# Reshaping a minibinder against a precorrin-2 dehydrogenase

A phenylalanine in a loop is the only aromatic residue at this binding site, which otherwise consists mostly of leucines, lysines and glutamates along a helix and a strand. The target is the bifunctional precorrin-2 dehydrogenase/sirohydrochlorin ferrochelatase of Peptostreptococcus porci, possibly just one domain of it.

Target sequence: MFFPMMIDIEQMKVLIVGGGKIAYRKYNNVAMYANNITIVAKSFNESFLKEEFLKDNTDVKLLEKGFELSDLDGYDMVYAATDDRALNMAISEHCHSKKILVNSVDNHENSSFINMG

Starting minibinder, 94 residues: QTLVLDVGGMIATLTAPRIPADLVDFLRRQGNRERPDPREVLRALVEVPGARVIVIAEVAEGPRIIQRLSSPEQVDALVDEYEREVRRYARRAQ

Computed backbone of the complex, before any changes:
Amino acid sequence: MFFPMMIDIEQMKVLIVGGGKIAYRKYNNVAMYANNITIVAKSFNESFLKEEFLKDNTDVKLLEKGFELSDLDGYDMVYAATDDRALNMAISEHCHSKKILVNSVDNHENSSFINMG
Amino acid sequence: QTLVLDVGGMIATLTAPRIPADLVDFLRRQGNRERPDPREVLRALVEVPGARVIVIAEVAEGPRIIQRLSSPEQVDALVDEYEREVRRYARRAQ
Repeated sequence: MFFPMMIDIEQMKVLIVGGGKIAYRKYNNVAMYANNITIVAKSFNESFLKEEFLKDNTDVKLLEKGFELSDLDGYDMVYAATDDRALNMAISEHCHSKKILVNSVDNHENSSFINMG
Repeated sequence: QTLVLDVGGMIATLTAPRIPADLVDFLRRQGNRERPDPREVLRALVEVPGARVIVIAEVAEGPRIIQRLSSPEQVDALVDEYEREVRRYARRAQ
């Protein structure tokens, strides 16, 4: 059962898993509130690779690699934002087992938090 | 104005309205050293007024880290991460 609350995430370590349009949209929303954001993906769509993105976004780190579940360790908050539902589920399961806050973009039942719109 | 540097295996791009002459002199002195300290170099870049510093740190057989640096703390963290990842993937290659 989700409990409504306001959390200050400015100092939290946030990880976004995914390099497509969904991940880009989640980044833009979260970047208004957090200043320690890493985005990990095997490849990034053109929106992330444009010179304008890094010019306009000062507190982001892009990590281009094959994803490993151990990449989740050490983060406070995770967005599972890939186009692979099985991967998003595996990310959510790992986060739950490690008590890492997780939002799975394709299924709120796999999420430990949701963003209120 | 833009400078592109190889700093300890990481590619740093500095963009600023004006690149100070004393920075250019400093970089020449660092290039003459046998073992330049990447922290000293990257810290000098982030201190340029109006600077945008973007680093691409590619680890052989490993991650590519792309990060804008705005502070000495970010410099130190990136260099530490890069060196750690270089060691990690060097062991895997053996």

None of these binders has been made or assayed, so every structure and outcome here is a computed prediction.

The binder initially lays its fourth strand alongside the target's strand, pairing backbones at target Leu62 and Glu64, with its third strand and third helix adding side-chain contacts. Each mutant carries swaps in the incumbent, the best binder so far, and is compared with it.

1. Arg64Gly+Gln67Ala+Glu81Gln. Binder Arg64 pairs backbones with target Glu64, packs against it and forms a salt bridge to it. Gln67 and Glu81 meet target Lys61, by packing and by a salt bridge respectively. In this variant, the predicted interaction is weakened. No reliable bound arrangement emerges. Lost charge pairs and a floppy glycine in the pairing strand are both plausible causes.

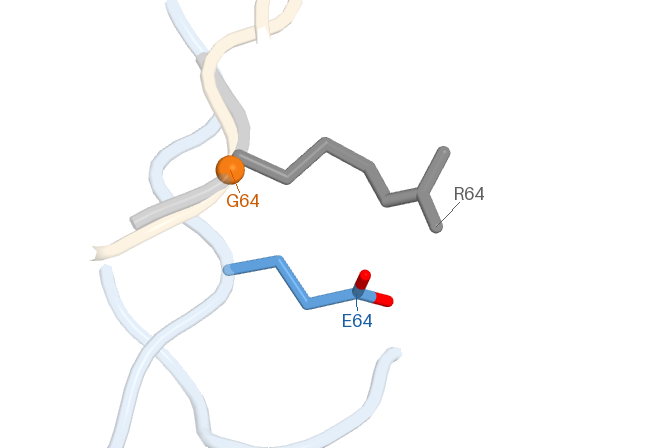
Arg64Gly near target Glu64, overlaid on the earlier pose, with the old side chain gray, the new one orange and target residues blue. Throughout, dashed lines are the polar contacts of just the one model drawn; the description keeps to bonds found in a majority of the models.

2. Gln74Asn+Glu81Gln. In the binder's third helix, Gln74 grazes target Thr58 and Asp59, while Glu81 bridges to target Lys61. When these swaps are introduced, the modelled complex is weaker. The binder's placement becomes uncertain. Glutamine keeps glutamate's shape without its charge, so the missing attraction to Lys61 is a suspect, though shortening residue 74 may also matter.

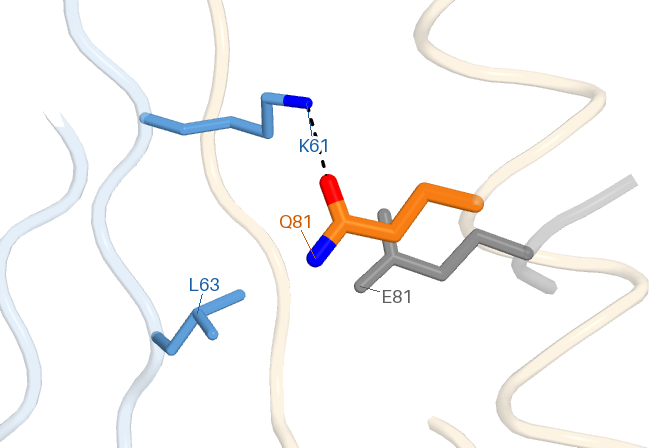
Glu81Gln with target Lys61 and Leu63.

3. Arg68Tyr+Glu81Lys. Binder Arg68, on the fourth strand, hydrogen-bonds to the backbone of target Lys55 and rests against Thr58. Glu81 is the partner of target Lys61. With both swaps in place, the binder is predicted to underperform the incumbent. There is no trustworthy pose to inspect, but a lysine facing Lys61 would turn attraction into repulsion, and tyrosine is a poor mimic of arginine.

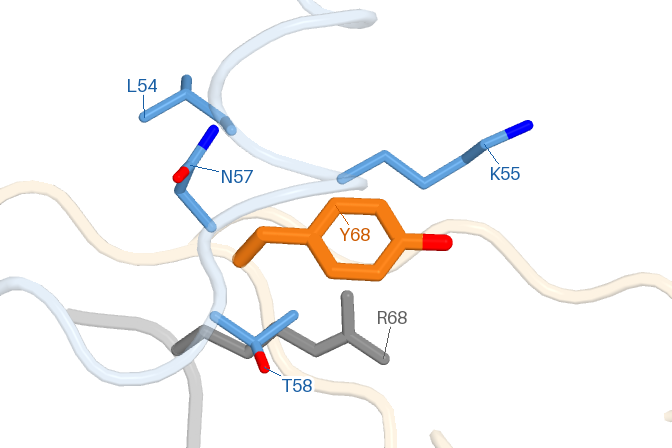
Arg68Tyr with target Leu54, Lys55, Asn57 and Thr58.

4. Arg64Ser. This swap alone replaces the binder arginine that meets target Glu64 through backbone, packing and charge. In the Arg64Ser variant, the computed interaction is weakened. The binder again finds no convincing position. Serine can still make backbone hydrogen bonds, which suggests that arginine's long, positive side chain helps hold the strands together.

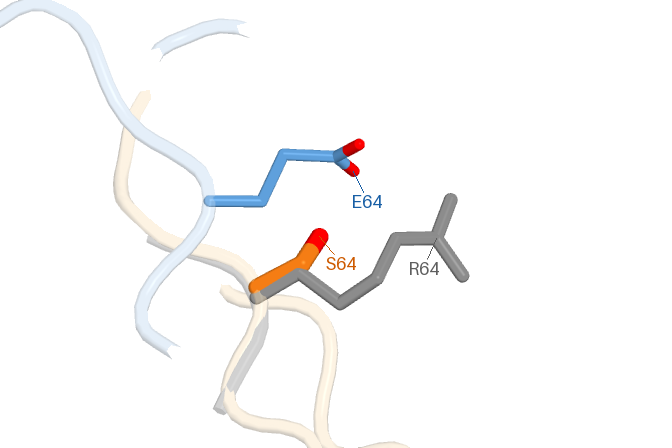
Arg64Ser beside target Glu64.

5. Arg88Glu+Arg92Leu. These arginines lie a turn apart on the binder's third helix, each salt-bridged to target Glu68. When the swaps are introduced, the predicted complex is weaker. Its geometry is left unresolved. Glu68 would lose its positive partners and gain a negative neighbor, a likely penalty that cannot be divided between the swaps.

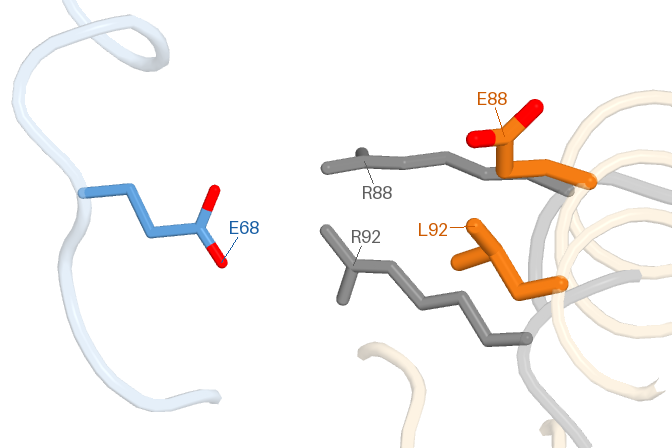
Arg88Glu+Arg92Leu near target Glu68.

6. Arg64Glu+Ile65Val+Arg68His. Along the binder's fourth strand, Arg64 engages target Glu64, Ile65 lies against target Lys61 and Leu63, and Arg68 reaches target Lys55 and Thr58. With these swaps in place, the binder is expected to underperform the incumbent. No dependable pose results. Placing an acid opposite Glu64 probably hurts, and the shorter side chains at 65 and 68 could add to the loss.

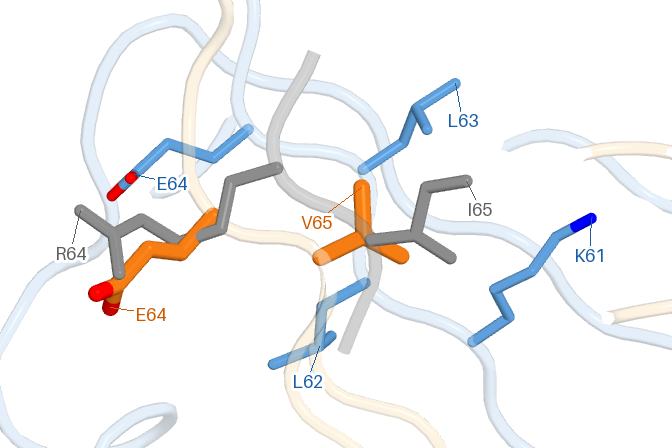
Arg64Glu+Ile65Val overlaid on the earlier pose, with target Lys61, Leu62, Leu63 and Glu64.

7. Pro63Gln+Arg64His+Arg88Trp. Binder Pro63 sits against target Lys65, while Arg64 and Arg88 bridge to target Glu64 and Glu68. In this variant, the modelled interaction is weakened. The docking is too uncertain to read. Histidine is shorter than arginine and mostly uncharged, so the result fits a need for Arg64 without isolating it.

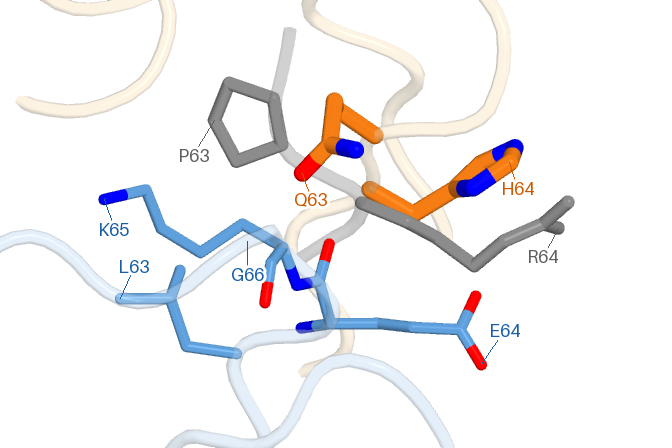
Pro63Gln+Arg64His overlaid on the earlier pose, with target Leu63, Glu64, Lys65 and Gly66.

8. Arg18Asp+Gln67Glu. Binder Arg18 is a loop residue with no lasting target contact, and Gln67 packs against target Lys61. When these swaps are introduced, the predicted complex is essentially no different. Asp18 makes no contact, and Glu67 keeps the packing without forming a salt bridge. Putting opposite charges close together evidently does not guarantee a gain. The starting design remains the incumbent.

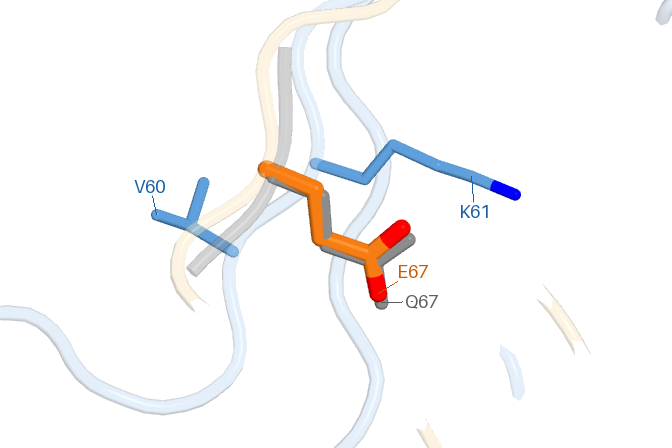
Gln67Glu with target Val60 and Lys61.

9. Thr2Arg+Glu85Phe. Neither Thr2, on the binder's first strand, nor Glu85, on its third helix, consistently touches the target. With both swaps in place, the binder is predicted to outperform the incumbent. Phe85 now lies on target Leu63, while Arg2 has no steady partner. Binder Ile65 lets go of Leu63, and Arg92 loses its bridge to target Glu68. Covering a leucine with an aromatic ring is the likeliest benefit, though neither swap is tested alone. Both carry forward.

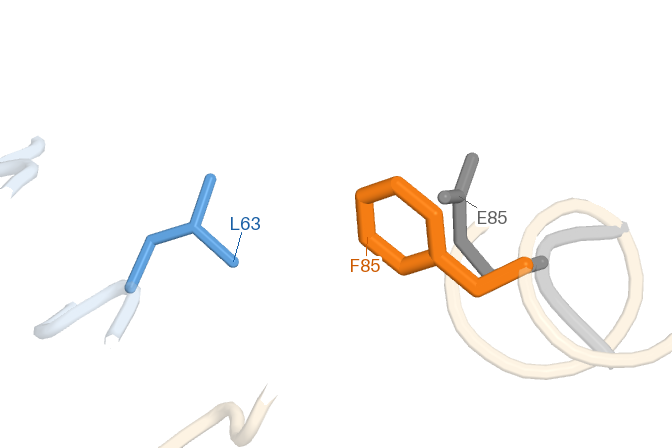
Glu85Phe beside target Leu63.

10. Ile66Met. Binder Ile66, in the middle of the pairing strand, hydrogen-bonds to target Leu62 through its backbone and packs against it. In the Ile66Met variant, the predicted interaction is strengthened. Methionine keeps those contacts and extends to target Phe44 and Leu49, suggesting that a flexible, unbranched side chain fits this greasy patch better. Elsewhere, binder Gln74 gains a hydrogen bond to the backbone of target Thr58, Arg52 loses its salt bridge to target Glu51, and Arg68 loses a hydrogen bond to the backbone of target Leu54. Met66 joins the incumbent.

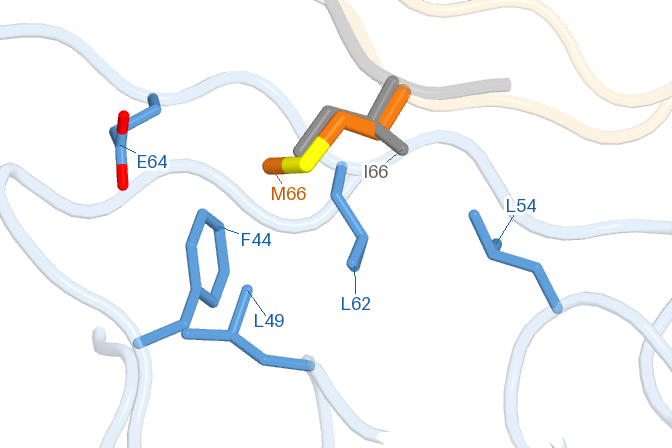
Ile66Met among target Phe44, Leu49, Leu54, Leu62 and Glu64.

11. Met66Phe+Tyr89Gln+Arg92Ala. Binder Met66 touches target Phe44, Leu49 and Leu62. Tyr89 brushes target Lys65 and Glu68, and Arg92 currently has no stable contact. When these swaps are introduced, the computed complex is weaker. Phe66 retains Leu62 but trades Phe44 and Leu49 for target Lys50 and Glu64, and binder Arg64 ends up near the like-charged Lys50. Gln89 and Ala92 have no steady partners. The rigid ring may be unable to follow methionine's path, though the helix swaps could share the blame.

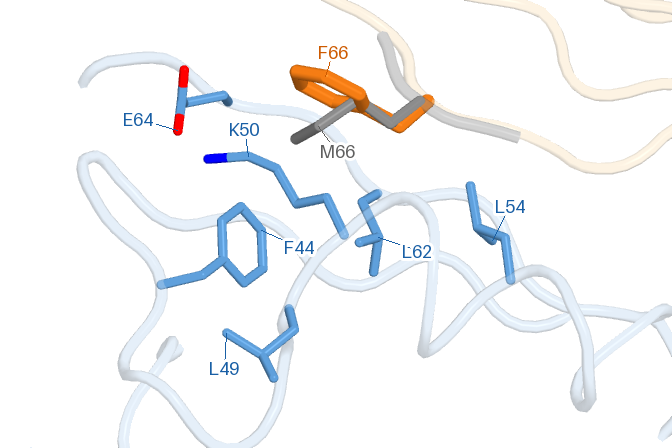
Met66Phe among target Phe44, Leu49, Lys50, Leu54, Leu62 and Glu64.

12. Arg68Tyr. Binder Arg68 lies across target Leu54 and Thr58 and hydrogen-bonds to the backbone of Lys55. With Arg68Tyr in place, the binder is predicted to fall far below the incumbent. Tyrosine keeps only the Thr58 packing. Binder Gln74 also loses its hydrogen bond to Thr58, and Arg88 comes close to positive target Lys65. Arginine's reach and hydrogen-bond donors appear to anchor this end of the interface.

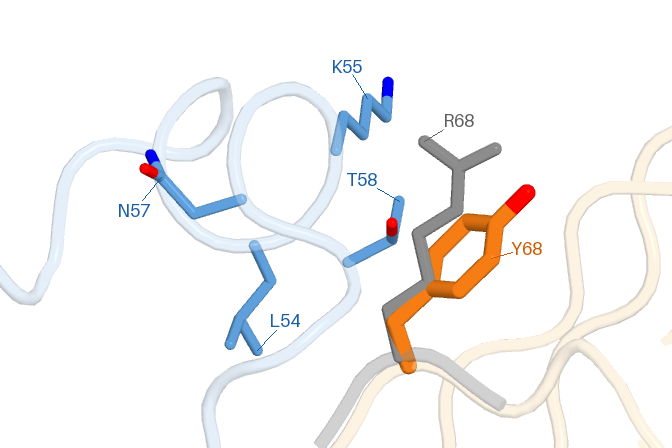
Arg68Tyr beside target Leu54, Lys55, Asn57 and Thr58.

13. Ala77Glu. Ala77 sits on the binder's third helix without a regular target contact. In the Ala77Glu variant, the predicted interaction is preserved. Glutamate finds no partner either and presumably faces solvent. The incumbent stays.

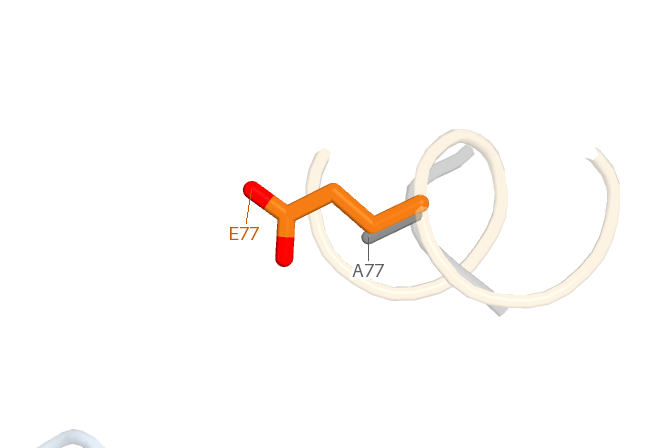
Ala77Glu, with no target residue close enough to draw.

14. Arg52Tyr. Binder Arg52, on the third strand, presses against target Lys55, putting positive charges side by side. When Arg52Tyr is introduced, the modelled complex is much tighter. Tyrosine keeps the Lys55 packing and hydrogen-bonds to target Glu51, while binder Arg2 gains a salt bridge to Glu51. A neutral ring with a hydroxyl likely suits this mixed-charge spot because it can touch the lysine without repulsion and still satisfy the acid. This mutant becomes the incumbent.

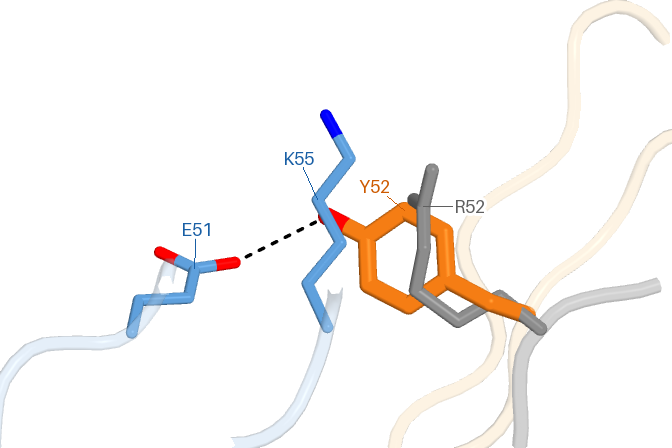
Arg52Tyr with target Glu51 and Lys55.

15. Ala77Glu. The same helix swap is made in the Tyr52 background, where Ala77 still has no steady contact. With it in place, the binder is predicted to match the incumbent. Glu77 again stays clear of the target, and the swap is not adopted.

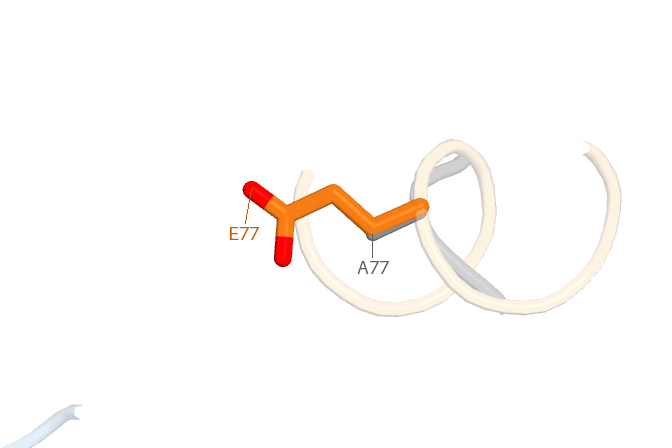
Ala77Glu in the Tyr52 background, with no target residue in range.

16. Gln30Ser+Ala57Gly. Gln30, on the binder's first helix, and Ala57, on its third strand, both lack persistent target contacts. In this variant, the computed interaction is weakened. Neither new residue reaches the target, and binder Arg68 even gains packing on target Leu54, so the contacts do not explain the drop.

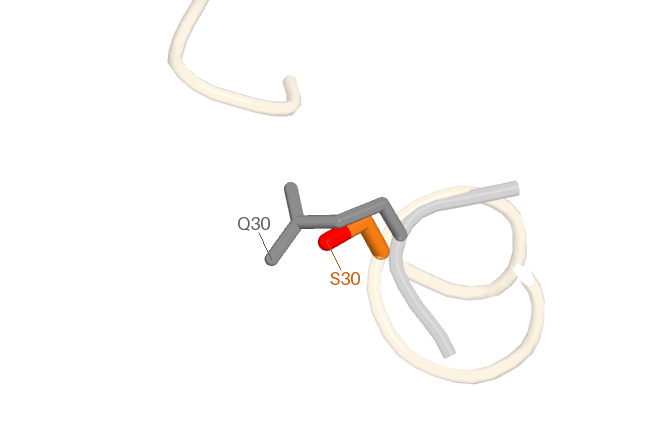
Gln30Ser, with no target residue near enough to show.

17. Ala57Gly. Here the third-strand alanine, which has no steady hold on the target, is swapped by itself. When Ala57Gly is introduced, the predicted complex is weaker. No new contact appears, and this swap could account for the previous result. Glycine favors strands poorly and may loosen the sheet that presents the binding residues.

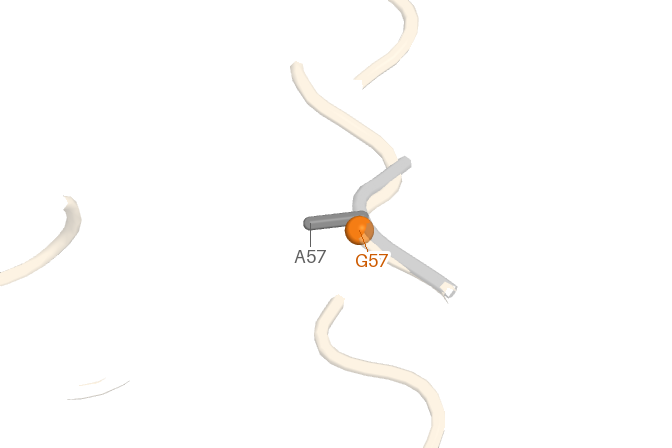
Ala57Gly, with no target residue within drawing distance.

18. Val4Arg+Ala77Glu+Arg88Ile. Binder Val4, on the first strand, and Ala77 have no regular target contacts, while Arg88 bridges to target Glu68. With these swaps in place, the binder is predicted to outperform the incumbent. None of the new residues steadily touches the target and the Arg88 bridge is gone, leaving the gain unexplained by their contacts. Ala77Glu was neutral alone, which points tentatively to the other swaps or the combination. All three carry forward.

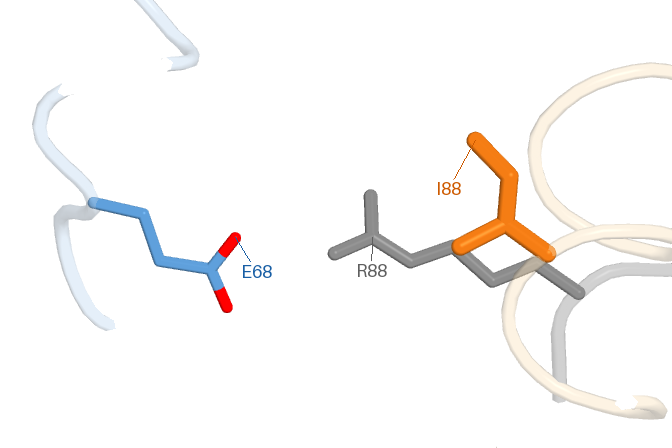
Arg88Ile near target Glu68.

19. Met66Glu+Ser70Ala. Binder Met66 nestles against target Phe44 and Leu62 and pairs with the latter's backbone. Ser70, in a loop, rests on target Thr58. In this variant, the predicted interaction is greatly weakened. No credible bound pose remains. Burying a charge among hydrophobic residues is the probable cause, though Ser70Ala may contribute. The incumbent stands.

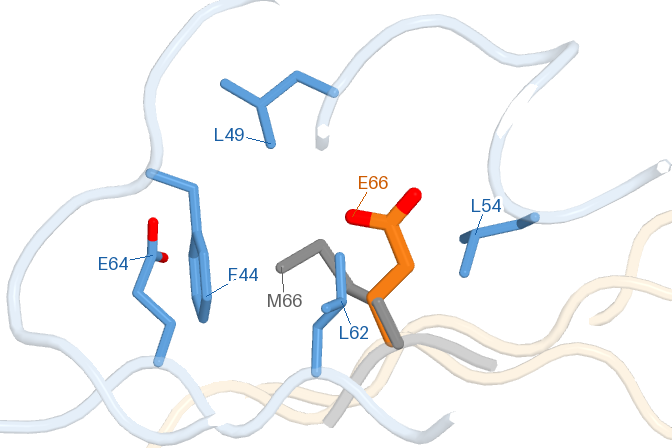
Met66Glu overlaid on the earlier pose, with target Phe44, Leu49, Leu54, Leu62 and Glu64.

The best design overall is mutant 18, which carries Thr2Arg+Val4Arg+Arg52Tyr+Ile66Met+Ala77Glu+Glu85Phe+Arg88Ile. It is predicted to bind far better than the starting design, with a confidently modelled interface.

Final sequence: QRLRLDVGGMIATLTAPRIPADLVDFLRRQGNRERPDPREVLRALVEVPGAYVIVIAEVAEGPRIMQRLSSPEQVDELVDEYERFVRIYARRAQ

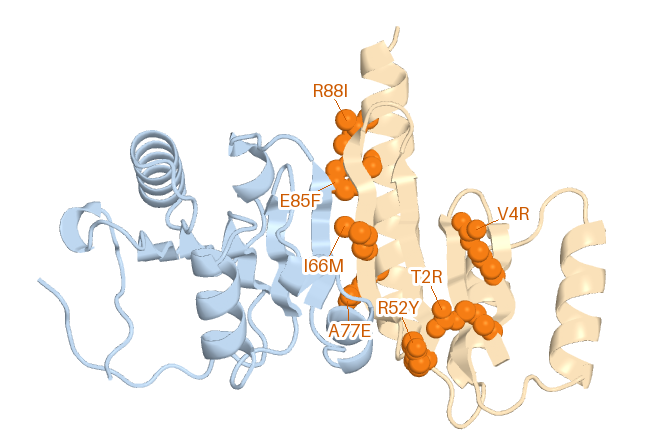
The final complex, with the target pale blue, the binder pale orange and side chains that differ from the start as orange spheres.

For this target, the predictions favor a binder strand paired with target Leu62 and Glu64. That strand does best with arginine at 64 for target Glu64, a flexible hydrophobic methionine at 66 for target Phe44 and Leu62, and arginine at 68 for the backbone of target Lys55. Next door, they favor tyrosine at binder position 52 against target Glu51 and Lys55, with binder Arg2 supplying the positive charge for Glu51.

On the binder's third helix, the evidence comes from combined swaps and is less certain. It supports Phe85 over target Leu63, an acid at 81 for target Lys61, and Gln74 at the backbone of target Thr58. Binder Arg92 bridges to target Glu68 in the final model, where Arg88 appears dispensable.

The predictions argue against shortening Arg64, putting tyrosine at 68 or placing glycine at 57, and probably against a charge or rigid ring at 66. They also suggest keeping positive side chains away from target Lys55's own charge and from Lys61, and acids away from target Glu64 and Glu68.